The target is a thioredoxin-like fold domain-containing protein from Bacillota, and the sequence shown may be a single domain of it.

Target sequence: MKNIKVIYLESETCGVCHALQPRVEEVTEQEGIALEVINVTQHPEVASQYQVLTVPVAIVFVGEREFARQGRFIDMELFEKQLQQAKEFVQMEDYPS

The site spans loops, a strand and parts of helices, and the binder is a nanobody of 122 residues.

Starting nanobody: EVQLVESGGRLVRTGGSLRLSCAASGRTSGIIDMGWFRQAPGKEREVVAAIVLSDGETWHADFVKGRFTISRDNAKNTVYLQMNSLKPEDTAVYYCAATQQDRETGQLTTYWGQGTQVTVSS

Computed backbone of the complex, before any changes:
Amino acid sequence: MKNIKVIYLESETCGVCHALQPRVEEVTEQEGIALEVINVTQHPEVASQYQVLTVPVAIVFVGEREFARQGRFIDMELFEKQLQQAKEFVQMEDYPS
Amino acid sequence: EVQLVESGGRLVRTGGSLRLSCAASGRTSGIIDMGWFRQAPGKEREVVAAIVLSDGETWHADFVKGRFTISRDNAKNTVYLQMNSLKPEDTAVYYCAATQQDRETGQLTTYWGQGTQVTVSS
């Protein structure tokens, strides 16, 4: 409903991706935000679409618009703040309370 | 600002080999990866190969696996694409790309070279 999602790009051979993924899953779950994990080996067109050279990359979307992205050395504290900022942005658009 | 200069593209026969190079210059601190995209006429740009600069980990698209190899020379901020067993469908403009991460904000910026033409004749 909040129209916020995270796309996490990884590959089968990326050890850093696999080590980090549980933390990404935990943070998105804690924030109530949908997470889509995409294997770029199986879906190279997604890496091309988002102009991603290497993984991991975590992209935060509000609607169809990219809100923020981090790559390779993802700062999980910043990532959590970015999710909170996206939620605040969506709440501000909901005037009729 | 990062500047990327590709070289090495030319006409070769099917089954031939080429080596592309890309040199990065300018404000290169914070570059985390470099790699190659290609774009054939009337087709979308597609990622070919990439290398992580901190540890040298590489990635290659399935359509080039076993034929192309990305490598680097850390002393010169230069990456190479060794292209073997070339096929007519490898004909494209090959673009060097680099991703730079801002240390304070984490923001990623992608820089592009102007491209180098590779043509593989039948």
């Amino acid at each position: 409903m909040k129209n916020i999602k995270v796309i996490y790009l990884e590959s089968e051979t990326c050890g850093v991706c696999h080590a980090l993924q549980p933390r990404v899953e935990e943070v998105t779950e804690q924030e109530g935000i949908a997470l889509e994990v995409i294997n770029v080996t199986q879906h190279p067109e997604v890496a091309s679409q988002y102009q991603v050279l290497t993984v991991p990359v975590a992209i935060v979307f509000v609607g169809e618009r990219e809100f923020a992205r981090q790559g390779r050395f993802i700062d999980m504290e910043l990532f959590e703040k970015q999710l909170q900022q996206a939620k605040e942005f969506v709440q501000m658009e909901d005037y009729p309370s | 600002e990062v500047q990327l200069v590709e070289s090495g593209g030319r006409l070769v026969r099917t089954g031939g080999s080429l080596r592309l190079s890309c040199a990065a210059s300018g404000r290169t601190s914070g570059i985390i990866d470099m790699g190659w995209f290609r774009q054939a006429p009337g087709k979308e740009r597609e990622v070919v190969a990439a290398i992580v600069l901190s540890d040298g980990e590489t990635w290659h698209a399935d359509f080039v696996k076993g034929r192309f190899t990305i490598s680097r020379d850390n002393a010169k901020n230069t990456v190479y694409l060794q292209m073997n067993s070339l096929k007519p469908e490898d004909t494209a403009v090959y673009y060097c790309a680099a991703t730079q991460q801002d240390r304070e904000t984490g923001q990623l910026t992608t820089y592009w070279g102007q491209g180098t033409q590779v043509t593989v004749s039948s």

Residues are numbered sequentially along each chain, not by an antibody scheme. Every structure and every effect on binding here is computed rather than measured.

At the start, the nanobody's Asp33 (CDR1) lies against target loop residues Leu53 and Thr54 and hydrogen-bonds to the latter. From the framework, Phe37 meets target Gln51 and Leu53, Trp112 meets Gln51, and the Val47 backbone hydrogen-bonds to target Ser48. Target Arg72 forms salt bridges with Asp55 and Glu57 of CDR2, while Gln101 and Leu108 of CDR3 reach the target strand at Arg69 to Gly71. Each mutant is made from and compared with the baseline, the best design so far.

Is S54G tolerated without loss of affinity?

Result: Yes, predicted affinity is about the same, and the baseline stays. Neither serine nor glycine at this CDR2 position keeps a steady contact with the target, so the hydroxyl appears dispensable.

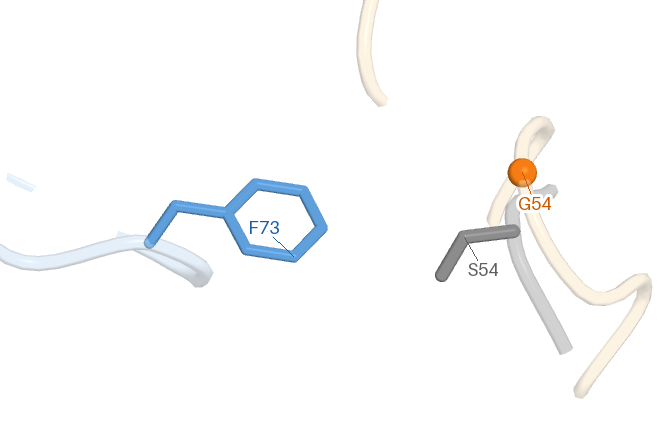
S54G is shown with target Phe73, with the old side chain gray, the new one orange and target residues blue, as in all close-ups. These views use one predicted model apiece and draw its polar contacts as dashes; the description keeps to bonds found in a majority of the models.

Does G106A compromise binding relative to the baseline?

Result: No, it is a predicted improvement and becomes the baseline. Gly106 in CDR3 only grazes target Arg69 and Gln70, whereas alanine rests against Gln70. The neighbouring nanobody Gln107 gains contact with target Ala68 and a hydrogen bond to the Arg69 backbone. The added methyl may both fill a small space and steady the loop.

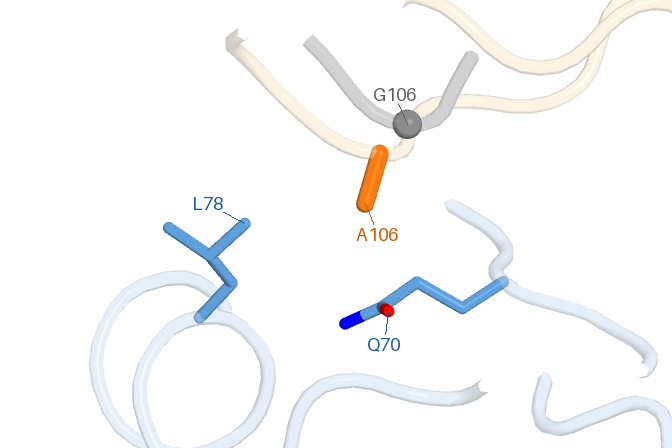
G106A is shown with target Gln70 and Leu78.

Does A50G/D55S leave the nanobody's affinity intact?

Result: Yes, modelled affinity is essentially intact, and the baseline is unchanged. In CDR2, glycine loosens Ala50's contact with target Leu53, and serine gives up the salt bridge to target Arg72. CDR3 also loses contacts with target Ala68 and Arg69. Meanwhile, nanobody Val47, Trp59 and Asp62 pick up target Ala47, Val40 and Thr41 respectively, which may offset the losses.

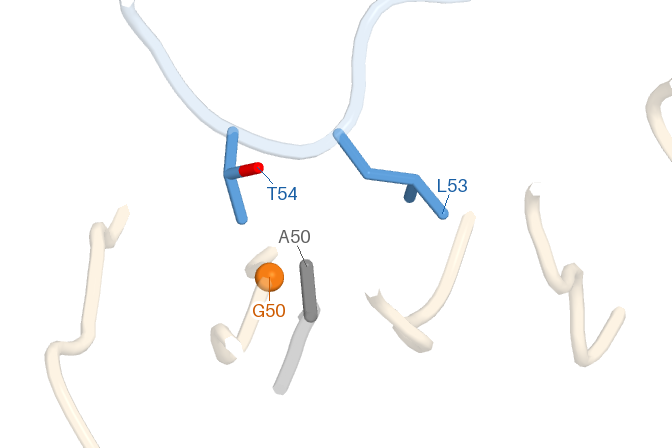
A50G is shown with target Leu53 and Thr54.

In deciding which designs to keep, should we expect the D55E mutant to bind worse than the baseline?

Result: No, it is expected to bind about as well, and the baseline stays. The longer glutamate makes no steady contact here, so the salt bridge to target Arg72 goes, as does nanobody Gln107's contact with target Ala68. Neither seems essential in this background.

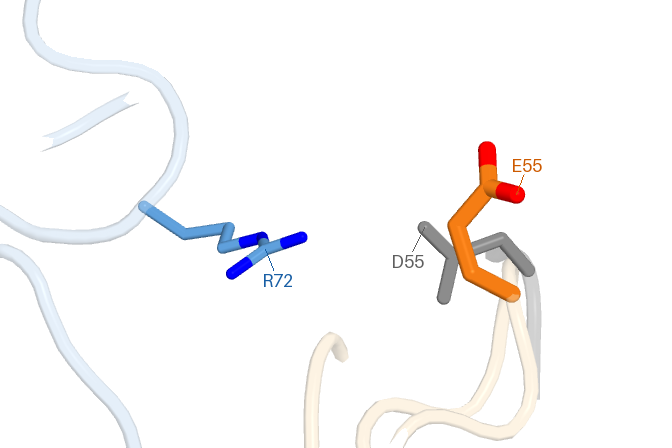
D55E is shown with target Arg72.

Is it true that A97G would leave binding unaffected?

Result: No, predicted binding drops, and Ala97 stays. At the base of CDR3, both residues only brush target Leu53, so the contacts do not explain the loss. Glycine's flexibility may weaken the loop's support.

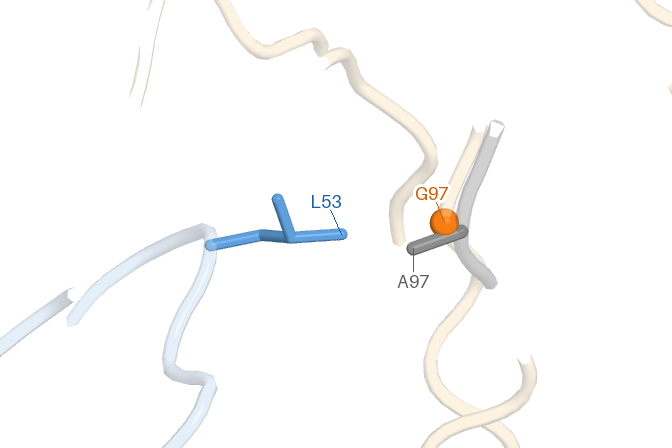
A97G is shown with target Leu53.

Is Q101W tolerated without loss of affinity?

Result: No, predicted affinity falls sharply, and the mutant is set aside. Gln101 in CDR3 lightly touches target Gln70, Gly71 and Phe73. With tryptophan, the nanobody cannot be placed reliably on the target, perhaps because the large, rigid ring does not fit beside this stretch of backbone.

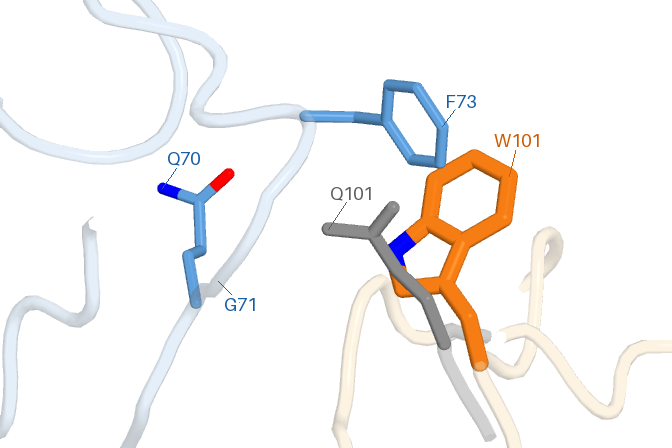
Q101W is shown with target Gln70, Gly71 and Phe73.

Does L108T compromise binding relative to the baseline?

Result: No, computed binding improves, and L108T joins G106A in the baseline. Leu108 in CDR3 lies across target Arg69, Gln70 and Gly71. Threonine packs only against Gln70 but keeps the main-chain hydrogen bond with Arg69. Nanobody Ala106 now reaches target Leu78, although Gln107 loses its bond to target Arg69. Threonine favors extended backbones, which may suit pairing with the target strand.

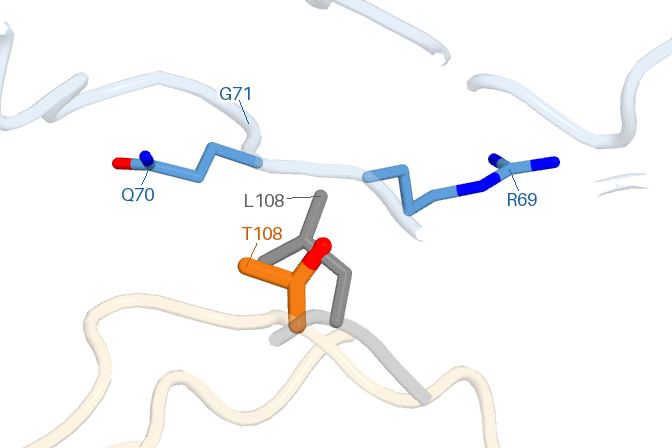
L108T is shown with target Arg69, Gln70 and Gly71.

Does A106Y leave affinity intact?

Result: No, modelled affinity drops steeply, so Ala106 stays. Tyrosine keeps alanine's contacts with target Gln70 and Leu78 and adds Asp75, and nanobody Gln101 gains a hydrogen bond to the target's Gly71 backbone. However, nanobody Thr108 loses both its main-chain bond with target Arg69 and its contact with Gln70. The ring probably wedges CDR3 away from the strand.

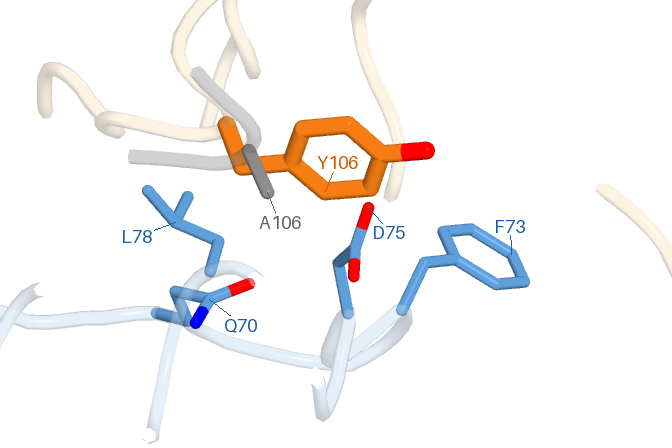
A106Y is shown with target Gln70, Phe73, Asp75 and Leu78.

Should the G35N mutant bind the target worse than the baseline?

Result: Yes, it is predicted to bind far worse and is dropped. Gly35 in CDR1 just brushes target Leu53, and asparagine leaves no dependable model of the complex. The absence of a side chain here may be what makes room for that leucine.

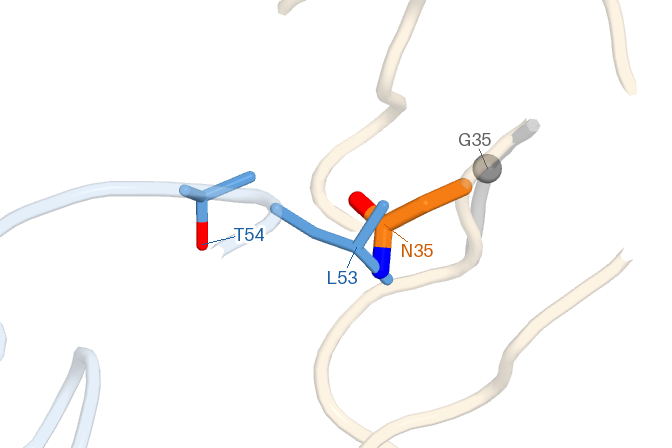
G35N, laid onto the earlier design's pose, is shown with target Leu53 and Thr54.

Is it true that D33F/Q101M would leave binding unaffected?

Result: No, predicted binding falls heavily, and the baseline stands. Nanobody Asp33 packs against target Leu53 and Thr54 and hydrogen-bonds to Thr54, while nanobody Gln101 bonds to the target's Phe73 backbone. The mutant has no convincing bound arrangement. Both nonpolar replacements are poor hydrogen-bond partners, but this pair alone cannot apportion the loss.

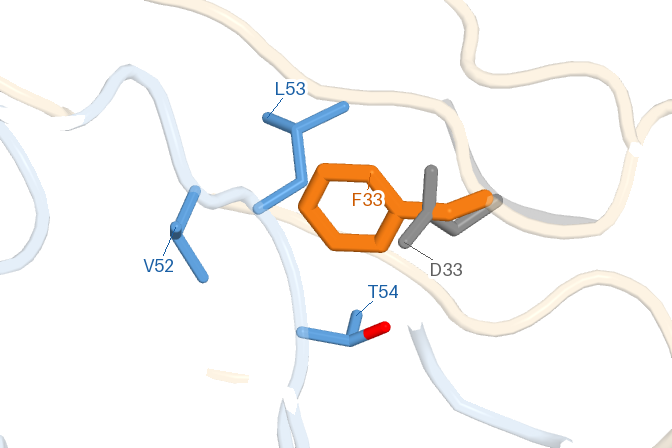
D33F, laid onto the earlier design's pose, is shown with target Val52, Leu53 and Thr54.

Is D55E/T99S tolerated without loss of affinity?

Result: Yes, predicted affinity even improves, and both mutations enter the baseline. Asp55 by now only skims target Arg72, whereas glutamate forms a salt bridge with it. Position 99 in CDR3 grazes target Leu53 either way. Nanobody Ile32 gains contact with target Gly71, and nanobody Gln101 and Gln107 gain hydrogen bonds to the target backbone at Gly71 and Arg69 respectively. D55E alone is neutral on an earlier baseline and T99S is not tested alone, so neither can take sole credit.

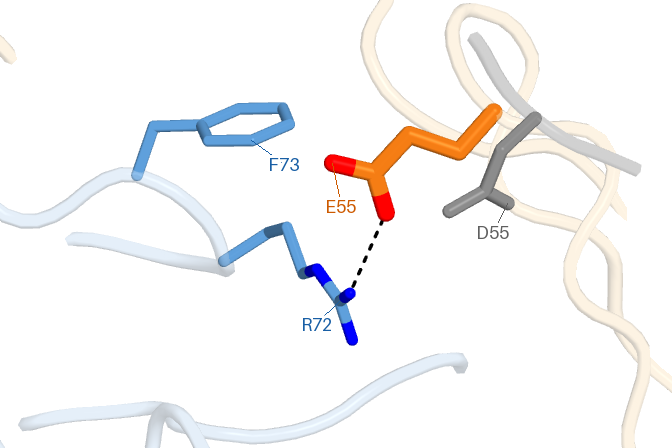
D55E is shown with target Arg72 and Phe73.

Does I51Q/E104V compromise binding relative to the baseline?

Result: Yes, computed binding suffers badly, and neither mutation is kept. Position 51 in CDR2 brushes target Thr54 before and after, while valine in CDR3 loses Glu104's faint contact with target Leu78. Nanobody Gln107 loses its hydrogen bonds to the target's Arg69 backbone and Gln82. This suggests an indirect change in loop shape, which either mutation could cause.

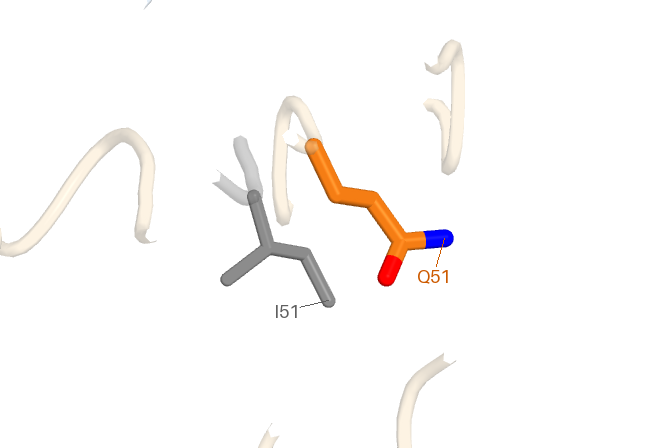
I51Q is shown with no target residue close enough to be drawn.

Does D33N leave affinity intact?

Result: No, predicted affinity drops greatly, and Asp33 stays. Aspartate sits against target Leu53 and hydrogen-bonds to Thr54, but asparagine yields no reliable complex. Because the two are nearly the same size, the carboxylate's charge or its paired hydrogen-bond acceptors probably matter.

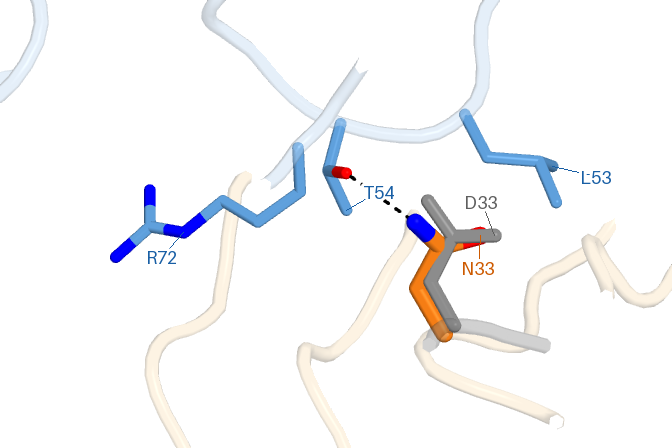
D33N is shown with target Leu53, Thr54 and Arg72.

Should we expect the D33F mutant to bind worse than the baseline?

Result: Yes, it is expected to bind far worse and is discarded. Phenylalanine cannot reproduce aspartate's hydrogen bond to target Thr54, and the nanobody's placement becomes uncertain. On this baseline, D33F does severe damage without Q101M.

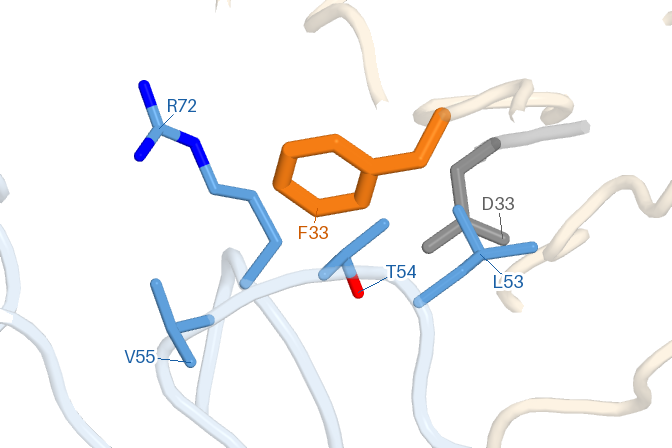
D33F is shown with target Leu53, Thr54, Val55 and Arg72.

Is it true that A106S/T110R would leave binding unaffected?

Result: No, modelled binding is much weaker, and the baseline holds. Ser106 keeps alanine's contact with target Gln70 but loses Leu78. Also in CDR3, Thr110 hardly reaches target Gln51, whereas arginine bonds to its backbone and meets target Leu53. Yet nanobody Thr108 loses its packing against target Arg69 and its bond to the Gly71 backbone. The losses seem to outweigh the gains, though the two mutations' effects cannot be separated.

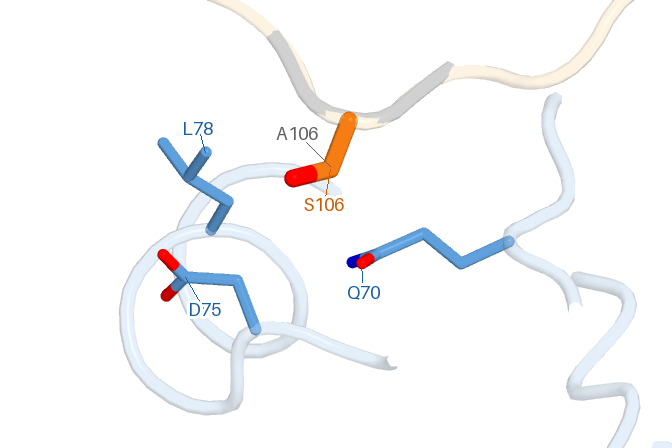
A106S is shown with target Gln70, Asp75 and Leu78.

Is A106Q tolerated without loss of affinity?

Result: No, a large loss is predicted, and alanine is retained. Glutamine still meets target Gln70 and Leu78, but nanobody Gln101 loses its hydrogen bond to target Phe73, and nanobody Gln107 loses those to target Arg69 and Gln82. As with tyrosine, extra bulk appears to displace the neighbours in CDR3.

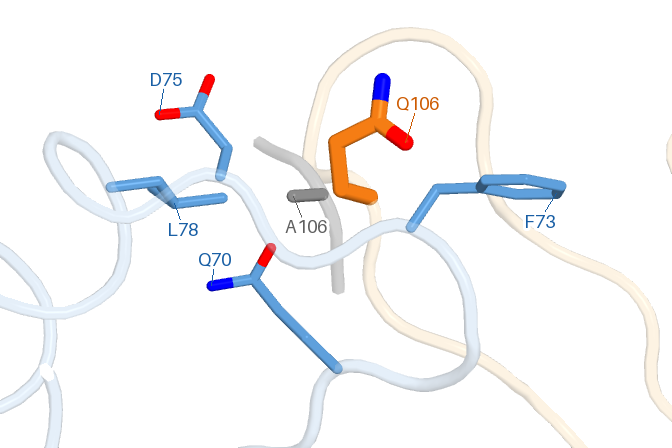
A106Q is shown with target Gln70, Phe73, Asp75 and Leu78.

Does D33K compromise binding relative to the baseline?

Result: Yes, predicted binding is severely compromised, and the mutant is not kept. Lysine puts a long, positive side chain where aspartate meets target Leu53 and Thr54, and no trustworthy complex emerges. Together with asparagine and phenylalanine, it points to a need for a short acid here.

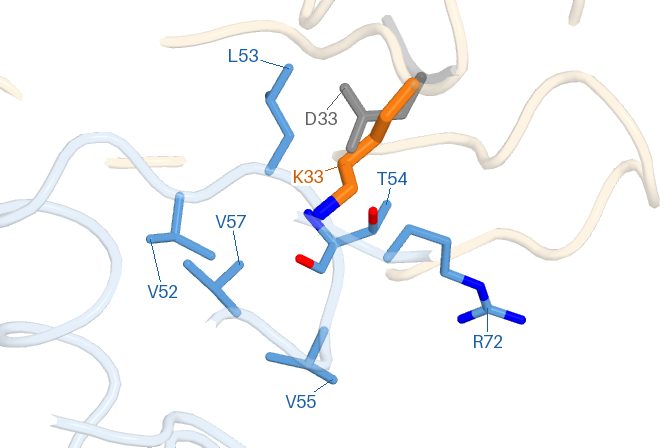
D33K, laid onto the earlier design's pose, is shown with target Val52, Leu53, Thr54, Val55, Val57 and Arg72.

Does T108R leave affinity intact?

Result: No, computed affinity is far lower, and Thr108 stays. Arginine packs against target Arg69 and Gly71 and keeps the bond to the Gly71 backbone, but loses threonine's main-chain bond with Arg69 and its contact with Gln70. Nanobody Ile32 leaves target Gly71, and nanobody Gln107 loses its bonds to target Arg69 and Gln82. The long, charged side chain probably disrupts pairing with the strand.

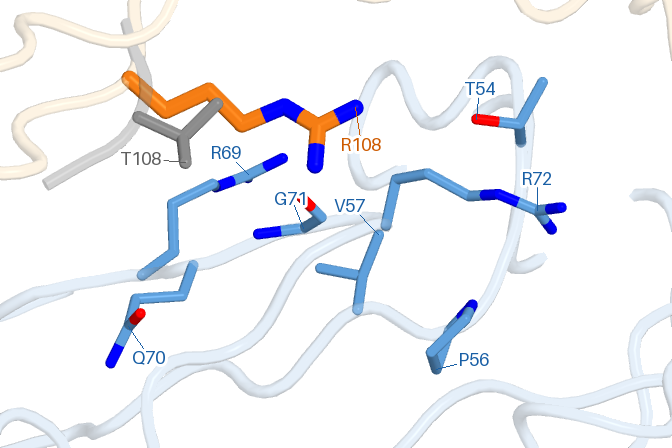
T108R is shown with target Thr54, Pro56, Val57, Arg69, Gln70, Gly71 and Arg72.

The best design overall is D55E/T99S/G106A/L108T, which has a confidently modelled interface and is predicted to bind far better than the starting nanobody.

Final sequence: EVQLVESGGRLVRTGGSLRLSCAASGRTSGIIDMGWFRQAPGKEREVVAAIVLSEGETWHADFVKGRFTISRDNAKNTVYLQMNSLKPEDTAVYYCAASQQDRETAQTTTYWGQGTQVTVSS

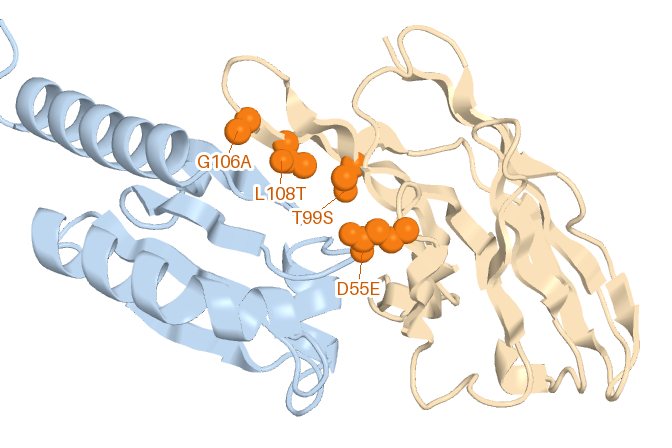
The whole final complex is shown with the target pale blue, the nanobody pale orange and the side chains that differ from the start as orange spheres.

The predictions favor a binder that cradles the target's Leu53 and Thr54 while laying CDR3 along the strand from Ala68 to Gly71. At the loop, they favor aspartate at nanobody position 33 to hydrogen-bond with target Thr54, with the nanobody's Phe37 and its small Gly35, Ala50 and Ala97 around target Leu53. At the strand, they favor threonine at nanobody position 108 for main-chain pairing with target Arg69, and alanine at 106 against target Gln70 and Leu78. The nanobody's Gln101 and Gln107 add hydrogen bonds to the target backbone. Its Glu55 and Glu57 complement target Arg72, although the salt bridge from position 55 is dispensable in an earlier background.

The predictions disfavor replacing nanobody Asp33, even with asparagine, putting asparagine at 35 or glycine at 97, and introducing tryptophan at 101, tyrosine or glutamine at 106, or arginine at 108. Compact side chains that preserve CDR3's hydrogen bonds fare better than large ones that make contacts at the expense of those bonds.